# Editing a minibinder against an AraC effector-binding domain

Our starting design was a 70-residue minibinder built from three helices, and it had no well-defined position on its target, a bacterial AraC effector-binding domain-containing protein. Every structure here, like every gain, loss and tie, came from computation rather than measurement.

Target sequence: MVQVALETVTPQVLAAVTDRVQIKDIPTAWEPALYQVKAFLAERTDLGGEGRQVFVYHHPTQRDQPMEIDFGIEVPKPFEPAGAVKCVSTPEGRVASATHIGSLKTLPQTHMAIHQWCAANGHGIGGFSWETYEWGDGPDPIKTEVRYLLR

Starting binder: QEELKEEVKELLKEVRKALKKAKNGPDRWFLFMYFQRFFSELADDDDDDEEAYKAIIKRLKRFIKYIKQQ

Predicted structure:
């Protein structure tokens, strides 16, 4: 069962490639974007090595807008942009958060639980959500932290 | 199993219709876009995900109710 919590979070700096994608292209857009970020970090040992993968979704303000997504990896400090790789930060403030354990195929259930929790508790969603991936090791399950910025 | 996949497809059509009638639902639109991302994977699925489909159907029905409360 998914537990939704209210948290206050601080920004995390990311090295990211931002793309504006149609909904049908989201499953294929992340790989080329992350390849660029990983290539950049391979040459910047001062930034690399231990960051988690973070996808930041910028919620569209109108129905027909493409979705803007930052495909990123955590870095310990700000840096100057290089090519398509930009220095961005996750939002700060109050969030509704949940930890998704297991298959990424069931991630939508966790997103729905957060939306339902927000409605039930009178929280407005503030236009951003992001996923932080903690890959399993051997028998350990994948953990995905899902956060929604609140108004 | 094919009946469950077909039910998911029909519920997604209902979600889209309900979202077209919703006046101000940008966060609901995001969630629909996010859901559609995963349903093409389920439609092409070579895994036995019967429990996953049942859970998705239950969540889609609740989402439709949520949209229509506006």
């Amino acid at each position: 069962m998914v537990q939704v919590a209210l948290e206050t979070v601080t920004p995390q700096v990311l090295a990211a490639v931002t793309d504006r994608v149609q909904i049908k292209d989201i499953p294929t857009a992340w790989e080329p974007a992350l390849y660029q970020v990983k290539a950049f970090l391979a040459e910047r040992t001062d930034l690399g090595g231990e960051g988690r993968q973070v996808f930041v979704y910028h919620h569209p303000t109108q129905r027909d807008q493409p979705m803007e997504i930052d495909f990123g990896i955590e870095v310990p400090k700000p840096f100057e942009p290089a090519g398509a790789v930009k220095c961005v930060s996750t939002p700060e403030g109050r969030v509704a958060s949940a930890t998704h354990i297991g298959s990424l195929k069931t991630l939508p259930q966790t997103h729905m639980a957060i939306h339902q929790w927000c409605a039930a508790n009178g929280h407005g969603i503030g236009g951003f959500s992001w996923e932080t991936y903690e890959w399993g090791d051997g028998p350990d399950p994948i953990k995905t932290e899902v956060r929604y910025l609140l108004r | 199993q094919e009946e469950l996949k077909e039910e998911v497809k029909e519920l997604l059509k209902e979600v889209r219709k309900a979202l077209k009638k919703a006046k101000n639902g940008p966060d609901r639109w995001f969630l629909f876009m996010y859901f559609q991302r995963f349903f093409s994977e389920l439609a092409d699925d070579d895994d036995d995900d019967e429990e996953a489909y049942k859970a998705i159907i239950k969540r889609l029905k609740r989402f439709i109710k949520y949209i229509k409360q506006q």

Each variant was made from, and compared with, the best design so far, which we call the baseline. Edited residues always belong to the binder.

## Phe38 to Gln

Changing Phe38 to Gln in helix 2 gave a poorer predicted binder. An aromatic ring became a polar amide, but neither design settled on the target, so we had no dependable contacts to explain the drop.

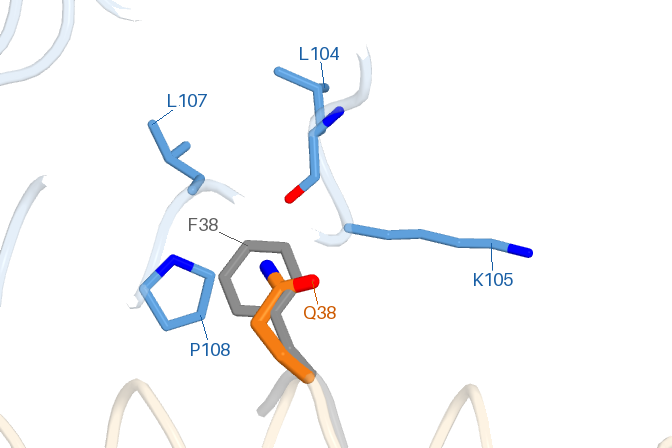
Phe38 to Gln near target Leu104, Lys105, Leu107 and Pro108, with the old side chain gray, the new one orange and target residues blue. Only one of the repeated predictions is pictured each time, with dashes for its possible hydrogen bonds; the text goes by what most predictions agree on, which may be fewer bonds.

## Phe30 to Asn

Phe30 to Asn, also in helix 2, made a poorer predicted binder too. The edit removed a good deal of nonpolar surface, although with the placement still uncertain, we could not say what that surface had touched.

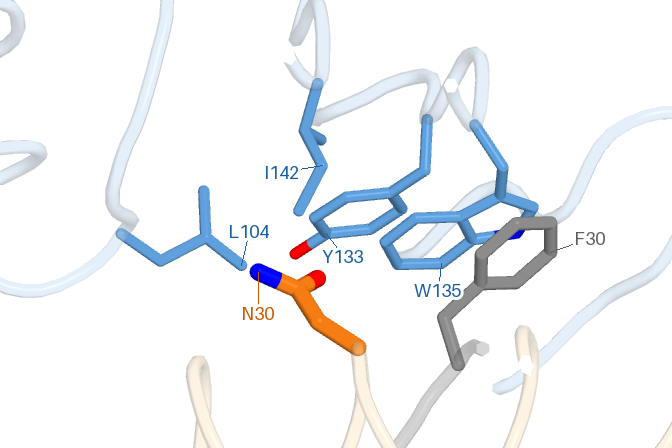
Phe30 to Asn near target Leu104, Tyr133, Trp135 and Ile142, with the old binder laid onto the new pose.

## Lys20 to Phe, Leu31 to Phe and Arg59 to Lys

With one edit in each helix, Lys20 to Phe, Leu31 to Phe and Arg59 to Lys, the design was a poorer predicted binder. It gained aromatic rings and kept a positive charge at 59, yet found no reliable pose. The starting design remained the baseline.

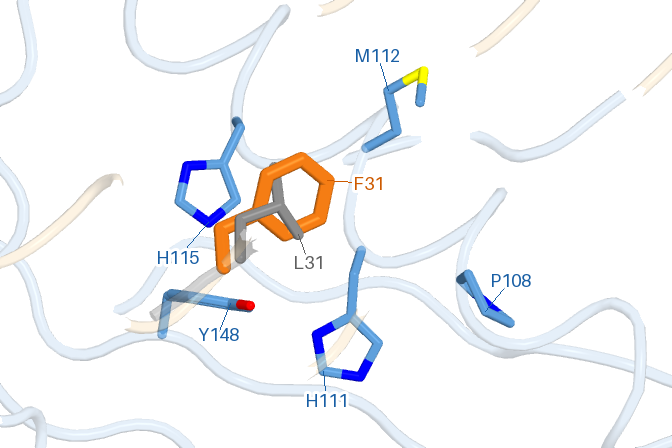
Leu31 to Phe near target Pro108, His111, Met112 and His115.

## Asp47 to Val and Arg59 to Leu

Asp47 to Val, in the loop after helix 2, and Arg59 to Leu, in helix 3, produced a far better predicted binder. Now there was an interface to examine. Leu59 lay against Pro108, Gln109 and Met112 on a target helix, while Val47 made no consistent contact with the target.

Proline and methionine offer nonpolar surface, which plausibly suited leucine better than charged arginine. Still, the edits came together, and removing a charge from the acidic loop might also have helped. Both entered the baseline.

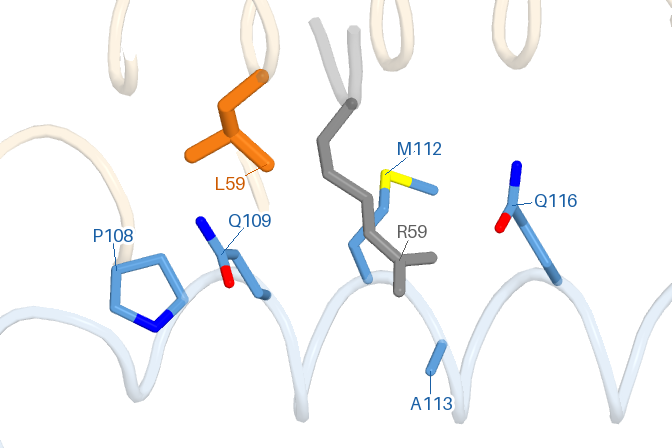
Arg59 to Leu beside target Pro108, Gln109, Met112 and Gln116.

## Asp27 to Thr, Tyr34 to Thr and Arg62 to Val

A much poorer predicted binder came from Asp27 to Thr and Tyr34 to Thr in helix 2, with Arg62 to Val in helix 3. Tyr34 had reached the target's Tyr57, Leu107, Pro108, His111 and Glu131, hydrogen-bonding to the last two. The short threonine reached only His111.

Val62 lost arginine's hydrogen bond to target Gln116, while Thr27 kept the contact with target Ile125. Losing the tyrosine's ring and hydroxyl was the likeliest cause, though it was not tested alone.

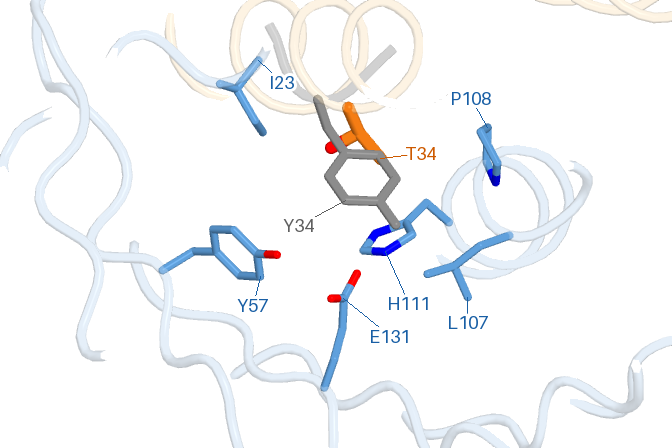
Tyr34 to Thr among target Tyr57, Leu107, Pro108, His111 and Glu131.

## Leu31 to Tyr

On its own, Leu31 to Tyr in helix 2 yielded a much poorer predicted binder. Leucine had nestled against the target's His111, Met112 and His115, and with tyrosine the binder lost its defined pose. The larger, rigid ring probably could not fit that space.

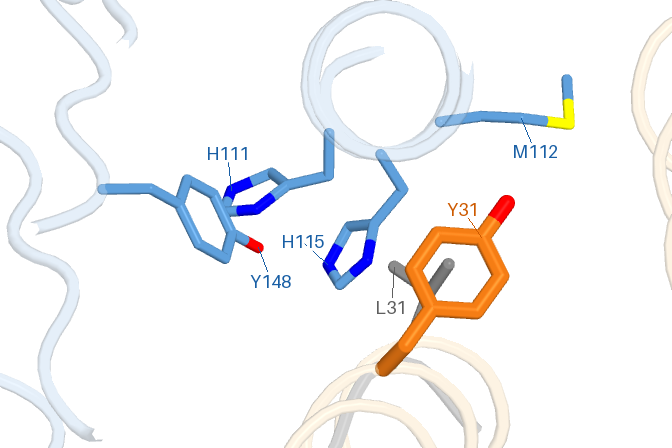
Leu31 to Tyr beside target His111, Met112, His115 and Tyr148.

## Leu59 to Lys

Leu59 to Lys left us with a far poorer predicted binder. Leucine's packing on target Pro108, Gln109 and Met112 gave way to an uncertain placement, even with Val47 still present. This single edit showed that position 59 mattered in itself, and suggested that the patch tolerated a positive charge badly.

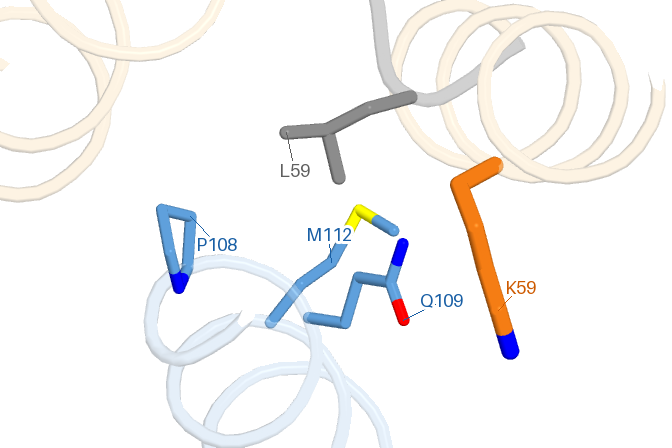
Leu59 to Lys beside target Pro108, Gln109 and Met112.

## Leu19 to Thr, Trp29 to Phe and Arg62 to Ile

This variant, with Leu19 to Thr in helix 1, Trp29 to Phe in helix 2 and Arg62 to Ile, was a poorer predicted binder. Trp29 had rested on the target loop at Arg63 and Asp64; Phe29 shifted to Thr61, Gln62 and Arg63. Residue 19, formerly just brushing Arg63, gained a backbone hydrogen bond to it.

Ile62 kept target Met112 but lost the bond to Gln116, which the binder's Tyr66 also left. The gains and losses did not single out a cause.

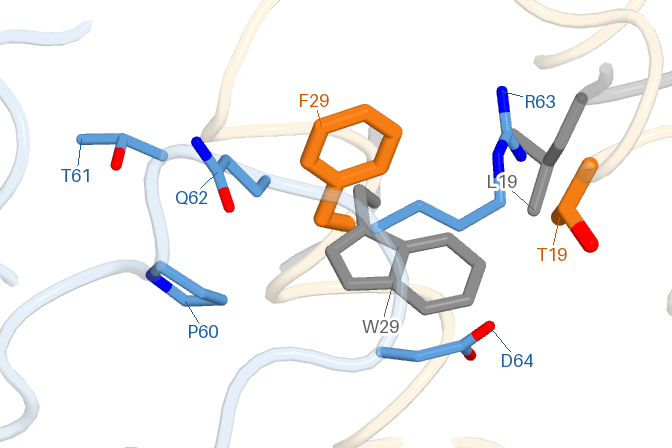
Trp29 to Phe and Leu19 to Thr along the target loop from Pro60 to Asp64.

## Lys20 to Trp and Phe30 to Met

Pairing Lys20 to Trp with Phe30 to Met gave a much poorer predicted binder. Trp20 engaged target Arg63 more closely than lysine had. Phe30 had touched the target's Tyr57, His59, Met67 and Tyr148, but methionine retained only His59 and Met67.

The binder's Tyr34 also shifted, trading its hydrogen bonds to target His111 and Glu131 for one to Ser129. That disturbance may have contributed, but neither edit could be blamed alone.

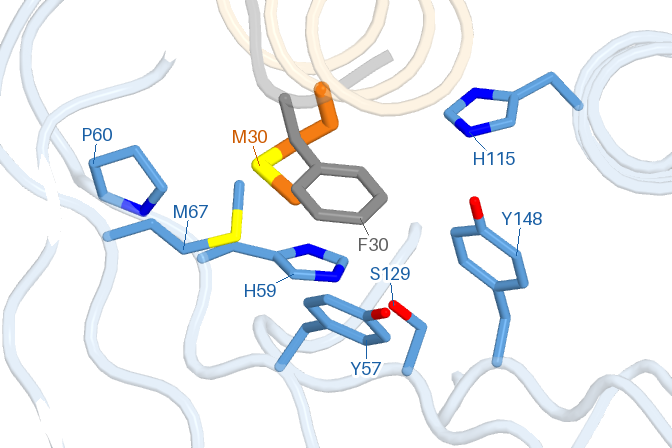
Phe30 to Met among target Tyr57, His59, Met67 and Tyr148.

## Trp29 to Arg and Tyr34 to Arg

Trp29 to Arg together with Tyr34 to Arg made the design a far poorer predicted binder. It no longer held a clear pose. Tryptophan's contacts with the target loop and tyrosine's central network were both gone. Flexible, charged chains were presumably poor substitutes for broad rings, and Arg29 may have been repelled by target Arg63.

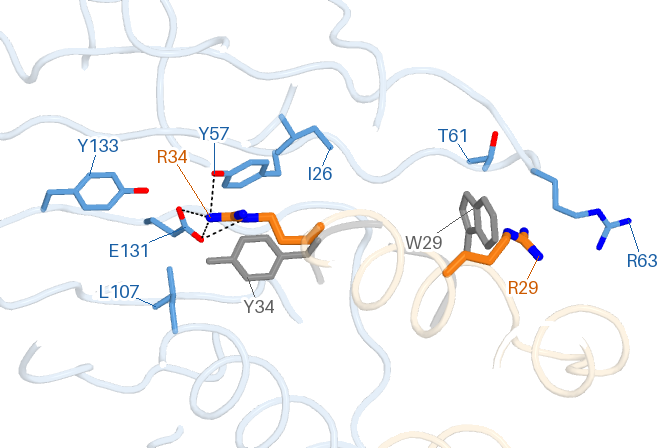
Tyr34 to Arg and Trp29 to Arg near target Tyr57, Arg63, Leu107 and Glu131.

## Arg62 to Gln

After Arg62 to Gln, the design was about as good a predicted binder as before. Arginine had packed on target Met112 and hydrogen-bonded to Gln116, whereas glutamine only grazed them. The binder's Tyr66 gained a bond to target His115, perhaps compensating. Arg62 thus looked dispensable, though the baseline kept it.

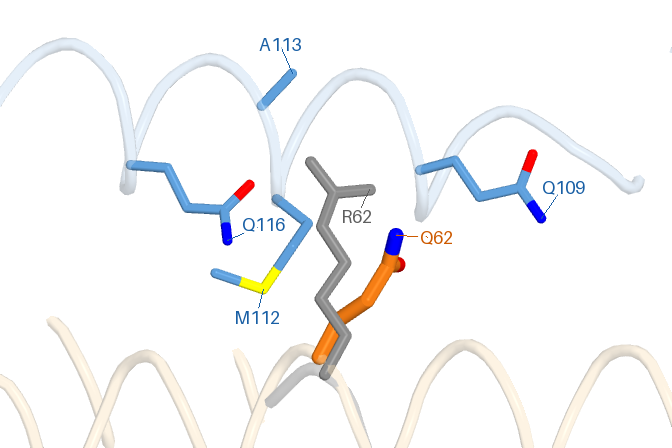
Arg62 to Gln beside target Met112 and Gln116.

## Phe30 to Tyr and Met33 to Leu

Phe30 to Tyr and Met33 to Leu, both in helix 2, gave a comparable predicted binder. The new hydroxyl bonded to target Ser129, although the ring lost contact with Tyr57. Leu33 kept target Ile23 but gave up methionine's reach to Pro60 and Met67. These changes may have cancelled, and neither edit was kept.

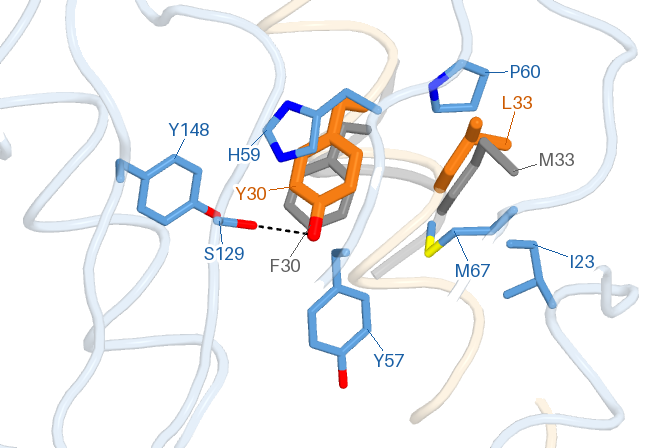
Phe30 to Tyr and Met33 to Leu near target Ile23, Pro60, Met67 and Ser129.

## Arg37 to Asn and Arg62 to Trp

The combination of Arg37 to Asn in helix 2 and Arg62 to Trp was a much poorer predicted binder. Asn37 still touched target Ile26, but lacked arginine's hydrogen bond to Tyr57 and salt bridge to Glu131.

Trp62 spread across target Met112, His115 and Gln116, while the binder's Leu31 and Phe35 both lost Met112. The bulky ring may have displaced useful packing, although its effect could not be separated from that of Asn37.

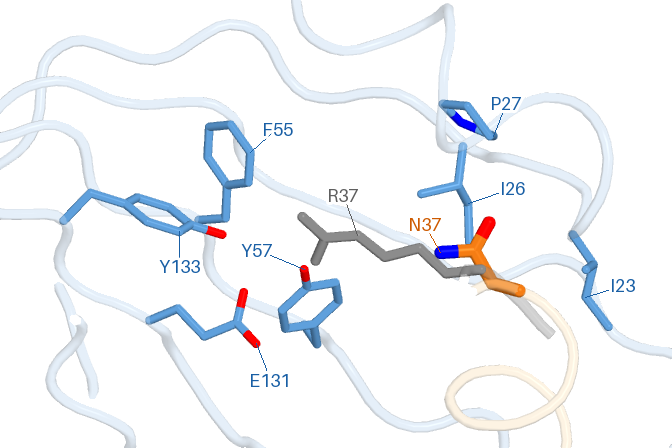
Arg37 to Asn near target Ile26, Tyr57 and Glu131.

## Asp27 to Tyr, Arg37 to Leu and Leu59 to Asn

We got a far poorer predicted binder from Asp27 to Tyr, Arg37 to Leu and Leu59 to Asn. The pose became unreliable, taking with it Asp27's contact with target Ile125, Arg37's polar bonds and Leu59's packing. Given what lysine had done at 59, polar asparagine was a reasonable suspect, though not the only one.

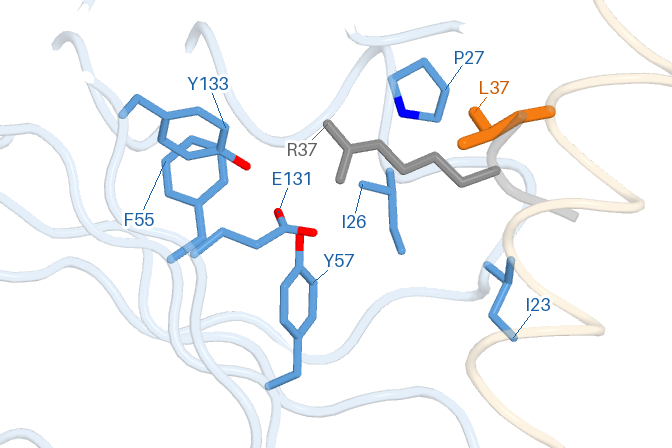
Arg37 to Leu near target Ile26, Pro27, Tyr57 and Glu131.

## Asp27 to Tyr, Phe30 to Gln and Leu31 to Asp

Asp27 to Tyr, Phe30 to Gln and Leu31 to Asp, clustered in helix 2, made a much poorer predicted binder. Again no clear placement emerged. Burying a carboxylate where Leu31 had met target His111, Met112 and His115 would probably be costly, but the other edits might have shared the responsibility.

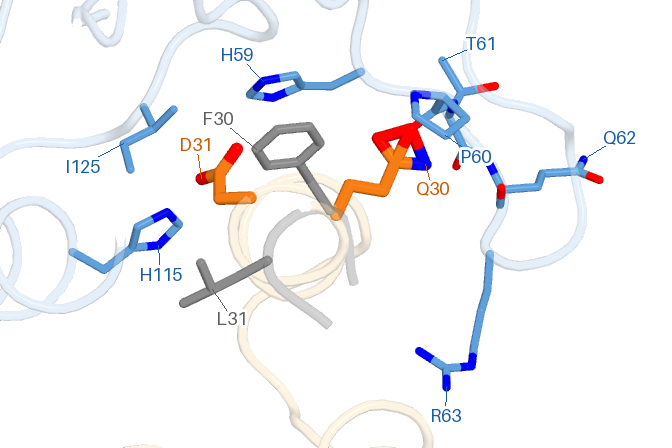
Phe30 to Gln and Leu31 to Asp near target His59, Pro60, His115 and Ile125.

## Pro26 to Gln and Phe38 to Thr

With Pro26 to Gln and Phe38 to Thr, both in helix 2, the design was a better predicted binder. Proline had only skimmed the target's Pro60 and Thr61. Glutamine packed against both and hydrogen-bonded to the Pro60 backbone, a natural partner for its amide.

Thr38 kept phenylalanine's contact with target Pro108 but not with Lys105. The new loop bond was an appealing explanation, though the pair was never separated. Both edits joined the baseline.

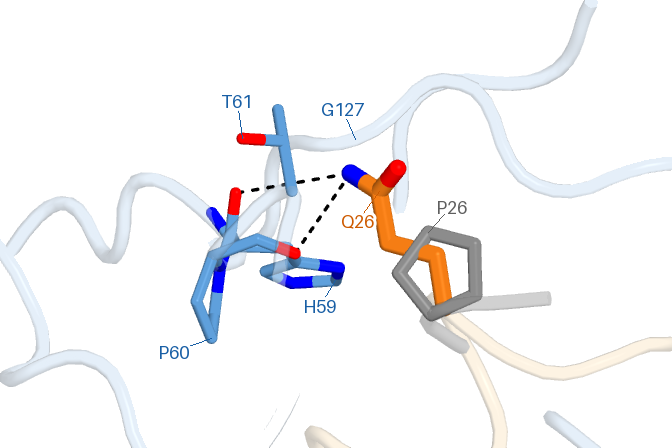
Pro26 to Gln beside target His59, Pro60 and Thr61.

## Lys20 to Asp, Arg37 to Phe and Thr38 to Val

Lys20 to Asp, Arg37 to Phe and Thr38 to Val gave neither a better nor a poorer predicted binder. Asp20 formed a salt bridge with target Arg63, which lysine had scarcely touched. Phe37 exchanged arginine's contacts with target Ile26 and Tyr57 for packing on Pro27, and Val38, shaped much like threonine, stayed on Pro108. So Arg37 was replaceable, at least in this company. The baseline stood.

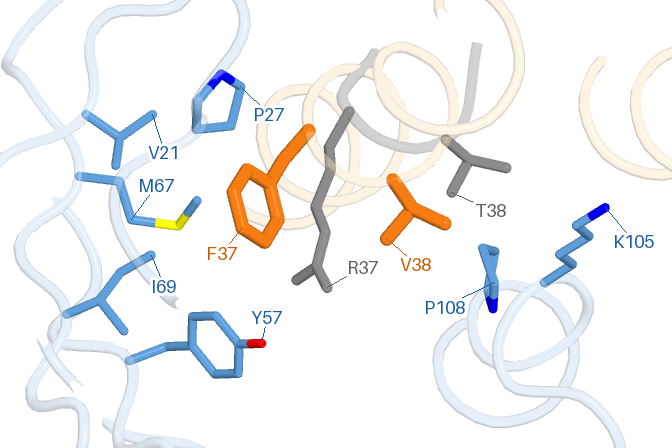
Arg37 to Phe and Thr38 to Val near target Pro27, Tyr57 and Pro108.

## Phe30 to Leu

The single edit Phe30 to Leu delivered a better predicted binder. Leucine kept target His59, gave up Tyr57, Met67 and Tyr148, and picked up His115. Elsewhere, the binder's Asp27 gained a backbone hydrogen bond with target His115, Tyr34 bonded to Ser129, and Arg37 regained its salt bridge to Glu131.

Some packing was lost, but leucine may have let helix 2 seat more favorably. Smaller size alone was no explanation, given the earlier methionine variant. Leu30 was carried forward.

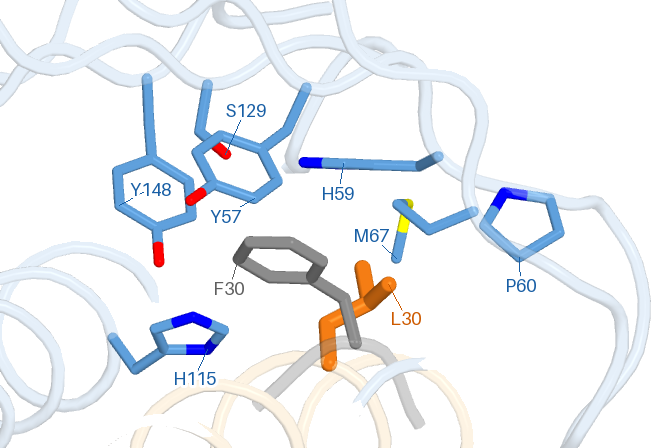
Phe30 to Leu among target Tyr57, His59, Met67, His115 and Tyr148.

## Leu30 to Asn, Met33 to Asp and Tyr66 to Phe

Leu30 to Asn and Met33 to Asp, along with Tyr66 to Phe in helix 3, made a better predicted binder. Asn30 left target His115, stayed on His59 and hydrogen-bonded to the Pro60 backbone, while the binder's Gln26 gained a bond to the Gln62 backbone. Asp33 kept target Ile23 and Met67 but lost Tyr57. Phe66 extended tyrosine's contact with target Gln116 to His115 and Ala119.

No edit could claim the gain alone. Asn30 had hurt the starting design, so its value probably depended on a pose that presented it to the loop. All three edits were kept.

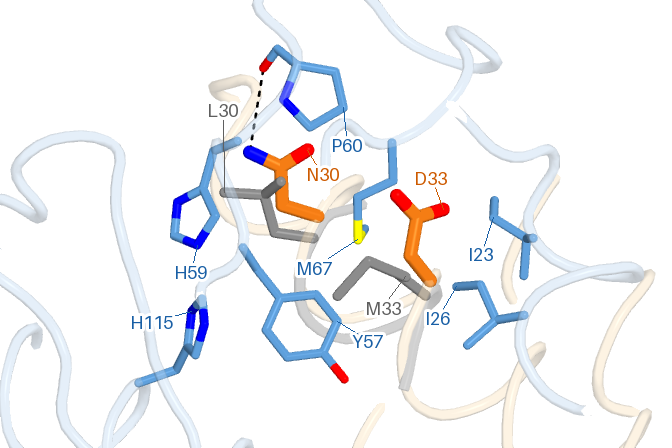
Met33 to Asp and Leu30 to Asn near target Ile23, His59, Pro60 and Met67.

## What this target wants from a binder

That last variant was the best overall, a far better predicted binder than the start, with a confidently modelled interface. It carried Gln26, Asn30, Asp33, Thr38, Val47, Leu59 and Phe66.

Final binder: QEELKEEVKELLKEVRKALKKAKNGQDRWNLFDYFQRTFSELADDDVDDEEAYKAIIKLLKRFIKFIKQQ

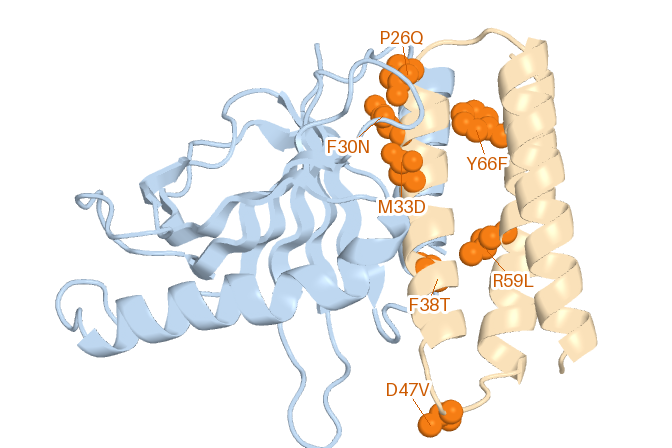
The whole final complex, with the target pale blue, the binder pale orange and side chains that differ from the start as orange spheres.

The predictions favored nonpolar cover for the target helix around Met112. The binder's Leu31 and Leu59 had the clearest support from single edits, and Phe35, Phe63 and Phe66 completed that surface. At the center, they favored keeping Tyr34, with its ring against target Tyr57 and His111 and its hydroxyl available for hydrogen bonding.

Along the target loop from His59 to Arg63, the favored design offered amides at 26 and 30 to bond with the backbone, and Trp29 to pack on Arg63, though that evidence came from combined edits. It also paired binder Arg16 with target Asp64, Arg37 with Glu131, and Asp45 and Asp49 with Lys105. Of these, only Arg37 was varied, and it allowed some latitude, as did positions 38 and 62.

The predictions argued most directly against a bulky tyrosine at 31 and a positive charge at 59, and more tentatively against removing the ring at 34 or crowding position 62.